# Fitting a minibinder to a 2'-5' RNA ligase family protein

A site made largely of loops poses a mixed chemical problem. Its aromatic and aliphatic groups invite burial, while its exposed backbone and charged side chains need polar partners or water. Here such a site, bordered by a few strand residues, belongs to a 2'-5' RNA ligase family protein from Nonomuraea.

Target sequence: MSQTALVVLVPEADAVAGEVRARYDRPGIPAHVTIMYPFLPGIPAADLAALFTPFAAFDATFPTFARRPGLLYLAPASPSPFEALTAAVTRRWPTAIPYGGRYPDPVPHLTIAQDQPDDTFTRIEESLGPRLPIESSVTEITRVTFAAGTWHPDGTFPLNH

Starting binder sequence: SSEFREFLKQFKVAVFGGNEELIRELDEALEEFLRENPDVSLKEFVEFVWKFVDRKGVKFDPI

Computed backbone of the complex, before any changes:
Amino acid sequence: MSQTALVVLVPEADAVAGEVRARYDRPGIPAHVTIMYPFLPGIPAADLAALFTPFAAFDATFPTFARRPGLLYLAPASPSPFEALTAAVTRRWPTAIPYGGRYPDPVPHLTIAQDQPDDTFTRIEESLGPRLPIESSVTEITRVTFAAGTWHPDGTFPLNH
Amino acid sequence: SSEFREFLKQFKVAVFGGNEELIRELDEALEEFLRENPDVSLKEFVEFVWKFVDRKGVKFDPI
Repeated sequence: MSQTALVVLVPEADAVAGEVRARYDRPGIPAHVTIMYPFLPGIPAADLAALFTPFAAFDATFPTFARRPGLLYLAPASPSPFEALTAAVTRRWPTAIPYGGRYPDPVPHLTIAQDQPDDTFTRIEESLGPRLPIESSVTEITRVTFAAGTWHPDGTFPLNH
Repeated sequence: SSEFREFLKQFKVAVFGGNEELIRELDEALEEFLRENPDVSLKEFVEFVWKFVDRKGVKFDPI
């Protein structure tokens, strides 16, 4: 069985932070905001399309860094549209729980670096800060599936725009 | 229940990465837990599973 996730890809963030992310985060995963991980195997593409079509496409702004233990990320200026997408997935499939229920308050985020000393996070913030805000048009959800040691796109599901 | 089995499918892969010994140990612990708690909610089931993971010291690296 292979792992599956639902994400919003943010290619504008790779244009800014791609080299930093390749060095300090998980290689081979494009910049994204996770909508649901882990997701359910074997959900038909038509069911995902039907779920997401009623949601309005939106513009996302990533103006600032935030931290949690071992994590440096970009926080969206408005988390609510991302939260609504995640909630819709769990409402439709109650066993699809964000991060399997590990974290008490999961928030929408775009990971920049993991498991680095705080002064490394500070250097990254100083280096990338002048290139914020990052702007992206969110028009679709992407399903990704883990195979052969990396994540692969396995379908896209448009929002309403 | 079918909800619990569905949750466990992706959970076992995401958290244990196919470690058969840990999966077997979890299954044994779950059998006992469900026998003692036949009306457990999905939320309570999920809480039990994470307590098991913490006890085993398994690292979770999400995307």

The 63-residue binder meets the site with its first helix, third helix and C-terminal loop. Each candidate is made from, and compared with, the best design so far, called the baseline. All structures and binding changes described here are computational predictions rather than observations.

## F7->Y and K9->R

In the binder's first helix, F7 rests on target I97 and G100, and K9 on target M1. The pair of substitutions is predicted to be harmless but no improvement, so the baseline stays. Both keep their contacts, and Y7 adds a hydrogen bond to the target's G100 backbone, which may merely replace one with water.

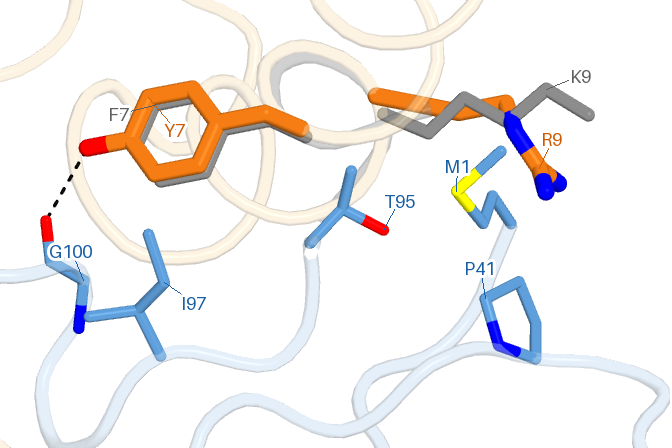
F7->Y and K9->R near target M1, I97 and G100, with old side chains gray, new ones orange and target residues blue. The close-ups each come from a single predicted structure, whose polar contacts are dashed; some don't hold up in repeat predictions, and the text doesn't count them.

## V13->N and L42->N

Binder V13 lies against target M1 and Q3, while L42, in the third helix, covers target T95 and I97. This candidate is predicted to bind far more weakly. N13 gains a hydrogen bond to the target's S2 backbone, but N42 loses steady contact. Polar amides probably substitute poorly for nonpolar packing at one or both positions.

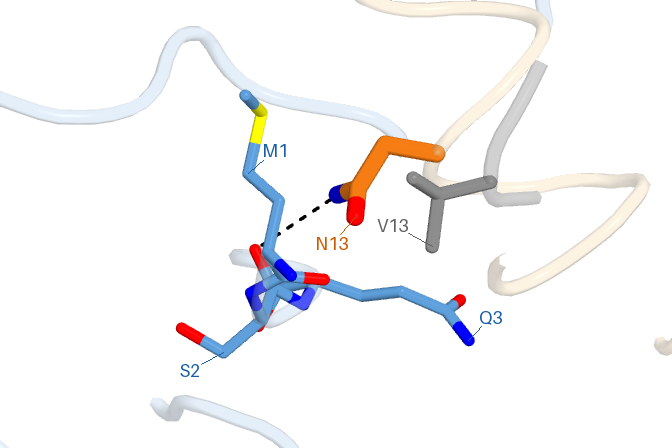
V13->N beside target M1, S2 and Q3.

## V13->H and F60->L

The change at V13, next to target M1 and Q3, accompanies one at binder F60, a loop residue touching target Y37, Y99 and R102. Predicted binding is much weaker. H13 retains only M1, and L60 loses R102. A flat ring may suit those tyrosines and that arginine better than a branched chain does.

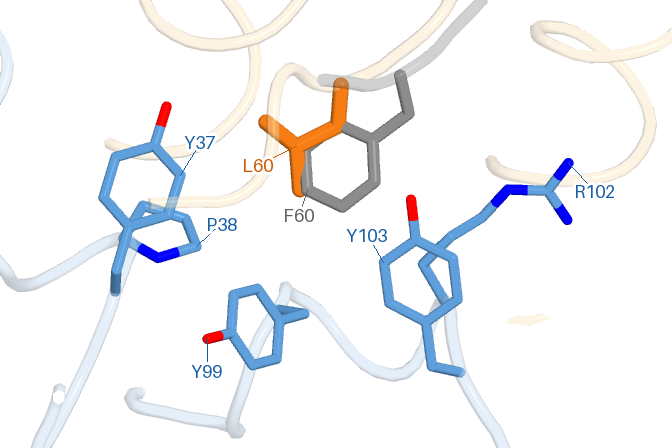
F60->L among target Y37, Y99 and R102.

## Q10->Y and I63->L

Binder Q10 lies over target P38, F39 and L40. The terminal I63 nestles among target A5, R26, Y37 and W151, its backbone hydrogen-bonded to H32 and T34. Together the substitutions are predicted to be harmful. Y10 trades P38 and F39 for M1 and P41, while L63 loses A5, R26 and the H32 bond, gaining I29 and a bond to Y99. Shape seems to matter even between isomers, although the tyrosine may share the blame.

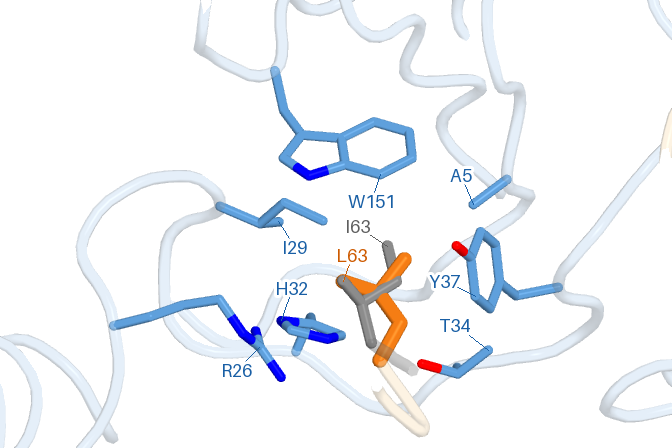
I63->L near target A5, H32, T34, Y37 and W151.

## A14->L and P62->W

Binder A14 touches target P38. P62 sits against target Y37, Y99 and Y103, with a backbone hydrogen bond to R26. The candidate is predicted to bind far more weakly, and no reliable bound arrangement emerges. Both side chains grow, so crowding is plausible, as is loss of proline's restraint on the loop.

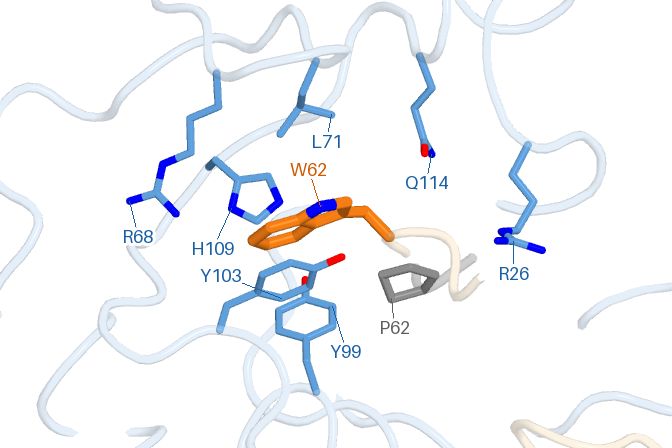
P62->W with target R26, Y99 and Y103.

## F60->Y and I63->Q

Binder F60 and I63 both contact target Y37, with Y99 beside the first and W151 beside the second. Adding polar groups to both is predicted to be very harmful. The binder shifts: Y60 moves to target Q3, F146 and W151, and Q63 to H109, T111 and Q114. The loop's original aromatic surroundings apparently favor nonpolar partners.

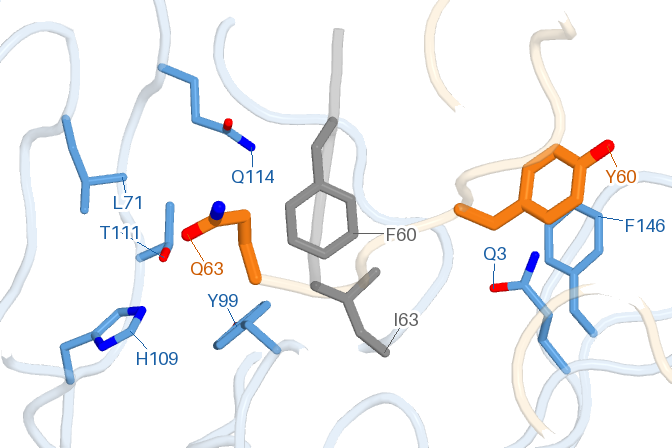
F60->Y and I63->Q with target Q3, T111, Q114 and F146.

## K9->L, A14->L, L42->R and I63->V

These binder positions touch, respectively, target M1, P38, the T95 and I97 pair, and the pocket around W151. Much weaker binding is predicted. The modelled placement is too uncertain to interpret, though extra bulk at 14, charge at 42 and a shorter side chain at 63 are all possible liabilities.

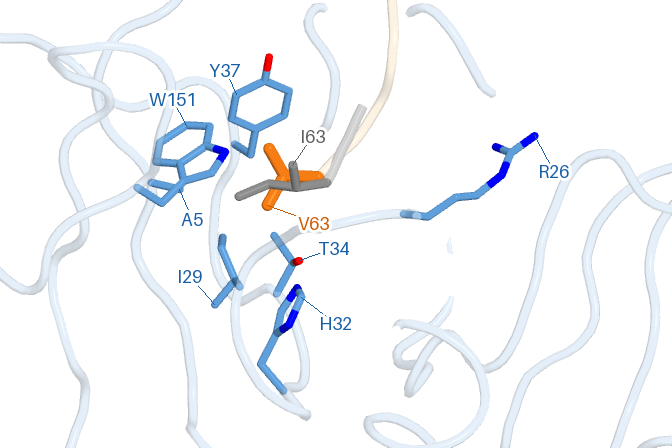
I63->V near target A5, Y37 and W151.

## E3->S, V13->I, K59->L and F60->I

Binder E3 contacts target T95, V13 contacts M1 and Q3, K59 grazes D115, and F60 meets Y37, Y99 and R102. This combination, too, is predicted to bind far more weakly. Without a dependable complex the cause stays open, but it again removes the ring at 60.

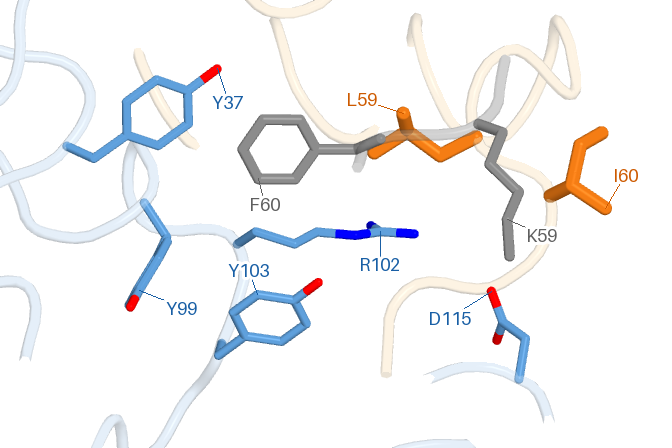
F60->I and K59->L laid onto the baseline pose, near target Y37, Y99, R102 and D115.

## F7->Y, K9->E, V53->A and D61->H

Binder F7 contacts target I97 and G100, and K9 contacts M1. V53 has no steady target partner, and D61 only brushes target R26. The candidate is predicted to bind more tightly and becomes the baseline, carrying all four substitutions forward.

Y7 hydrogen-bonds to the target's G100 backbone and reaches T95, while E9, A53 and H61 make little or no contact. Binder Q10 gains hydrogen bonds to target T95, and P62 a backbone bond to Q114. Since Y7 brought no gain alongside R9, it cannot simply take the credit.

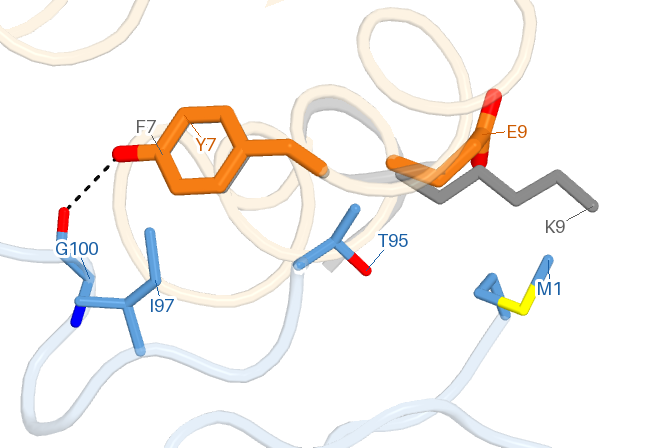
F7->Y and K9->E near target M1, T95, I97 and G100.

## A14->I and F60->Y

In this baseline, binder A14 touches target P38, and F60 touches Y37, Y99, R102 and Y103. The pair is predicted to be strongly harmful. Yet Y60 keeps those neighbors and hydrogen-bonds to the Y99 backbone, and I14 adds target Q3. Binder Q10 loses P38 and F39, suggesting that bulk at 14, a helical turn away, disturbs the helix's seating.

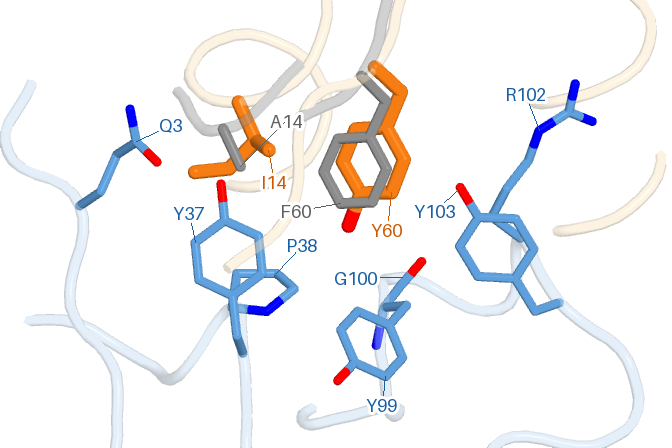
A14->I and F60->Y with target Q3, Y37, P38, Y99 and R102.

## E3->L, E31->K, R35->K and H61->R

Binder E3 skims target T95, and H61 skims R26 and Y37. E31 and R35, in the second helix, lack steady target contacts. Predicted binding is essentially unchanged, and the baseline stands. L3 settles on T95. R61 forms a salt bridge with target D115 and a hydrogen bond to the D25 backbone, but also approaches the positive R26, so attraction and repulsion may cancel.

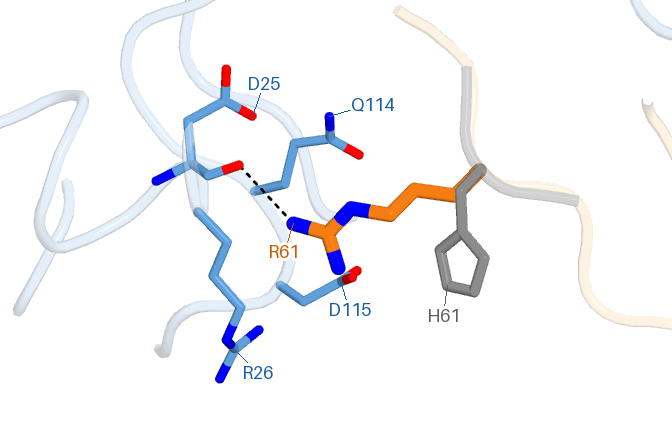
H61->R among target D25, R26, Q114 and D115.

## E6->L, L42->P, V46->A and D54->N

Binder E6 lies on target L40 and hydrogen-bonds to T95. L42 and V46 lightly touch the target around I97, and D54 forms a salt bridge with target R102. The candidate is predicted to bind much more weakly, with no trustworthy bound geometry. Leucine cannot supply E6's hydrogen bond, asparagine lacks D54's charge, and proline may distort the third helix; any could contribute.

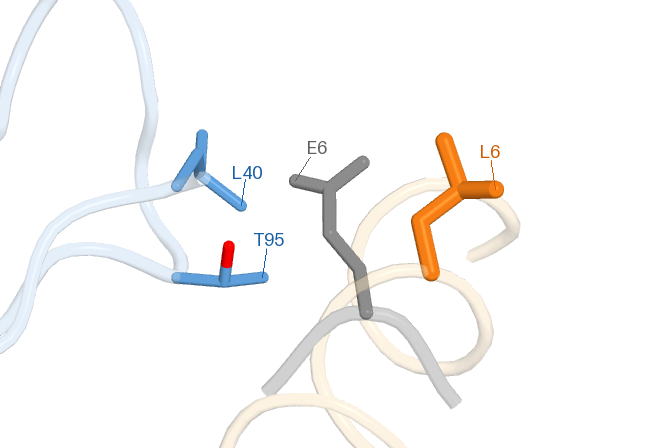
E6->L laid onto the baseline pose beside target L40 and T95.

## R5->E and Q10->V

Binder R5 makes no steady target contact. Q10 covers target P38, F39 and L40, and hydrogen-bonds to L40 and T95. Tighter binding is predicted, and both substitutions enter the baseline. V10 touches P38 and L40 without those bonds, while E5 stays clear of the target. A compact nonpolar group may suit this patch at a lower cost in shedding water, though E5 could help indirectly.

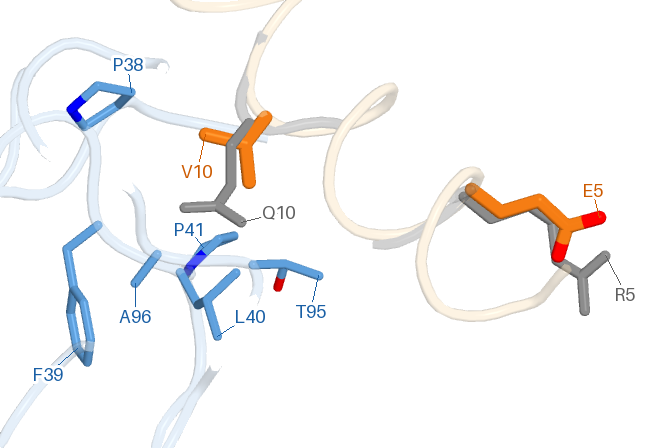
Q10->V and R5->E, with target P38, F39, L40 and T95.

## A14->E, V46->I, P62->W and I63->M

Binder A14 meets target P38, V46 grazes I97, G100 and G101, P62 rests on Y37 and Y99, and I63 occupies the W151 pocket. The set is predicted to be very harmful. E14 hydrogen-bonds to target Q3 and T4, I46 remains marginal, W62 reaches R68, L71 and H109, and M63 loses the H32 bond. Meanwhile, the first helix loses contact with target M1 and L40, so the added bulk may pry it away.

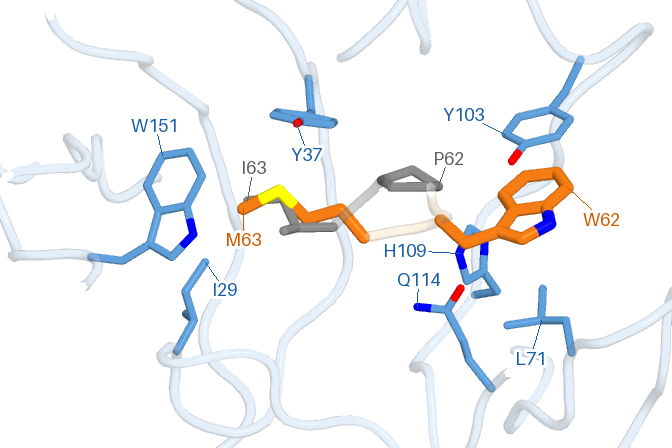
P62->W and I63->M among target Y37, L71, Y103, H109 and W151.

## E3->D and F16->L

Binder E3 touches target T95, whereas F16 has no steady target partner. This candidate is predicted to bind more tightly and replaces the baseline with both substitutions. D3 still touches T95 and L16 remains off the interface, so their contacts do not explain the gain.

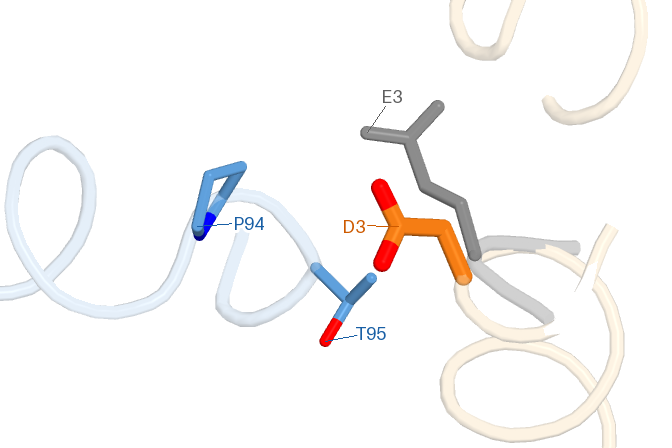
E3->D beside target P94 and T95.

## V10->L, L42->Y, V46->T and I63->Q

Binder V10 contacts target P38 and L40, L42 contacts T95, and V46 brushes the loop around G100. I63 sits among target P27, I29, Y37 and W151. Far weaker binding is predicted, and the substitutions are dropped. No convincing complex forms in the model; as before, a polar amide at 63 is a plausible liability.

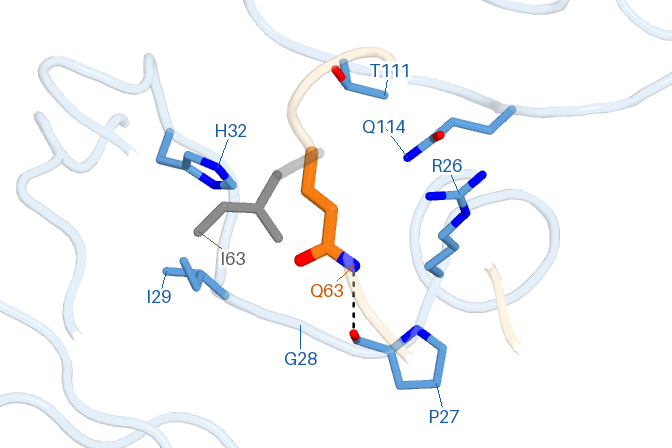
I63->Q near target P27, I29 and H32.

## What the predictions favor

The best design carries E3->D, R5->E, F7->Y, K9->E, Q10->V, F16->L, V53->A and D61->H. It is predicted to bind far more tightly than the start, with a confidently modelled interface.

Final binder sequence: SSDFEEYLEVFKVAVLGGNEELIRELDEALEEFLRENPDVSLKEFVEFVWKFADRKGVKFHPI

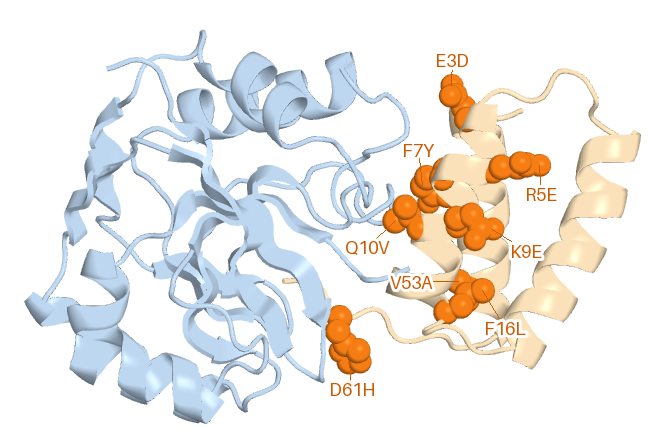
The final complex, with the target pale blue, the binder pale orange and side chains that differ from the start as orange spheres.

Because substitutions always came in groups, each preference is an inference. In the binder's loop, the predictions favor F60 against target Y37, Y99 and R102, a compact P62, and I63 in the nonpolar pocket by W151, its backbone bonded to target H32 and T34.

Along the first helix, they favor small nonpolar side chains, V10, V13 and A14, facing target M1, P38 and L40. Position 7 suits an aromatic ring over target I97 and G100, and E6 offers target T95 a hydrogen bond. In the third helix, the best design keeps L42 on target T95, W50 (never varied) against G100 and R102, and the negative D54 paired with R102.

The predictions discourage enlarging binder positions 14 or 62, replacing F60 or I63 even with close relatives, and putting polar groups at 13 or 42. An added hydrogen bond or salt bridge is no guarantee of tighter predicted binding: this site appears to reward fit more than extra contacts.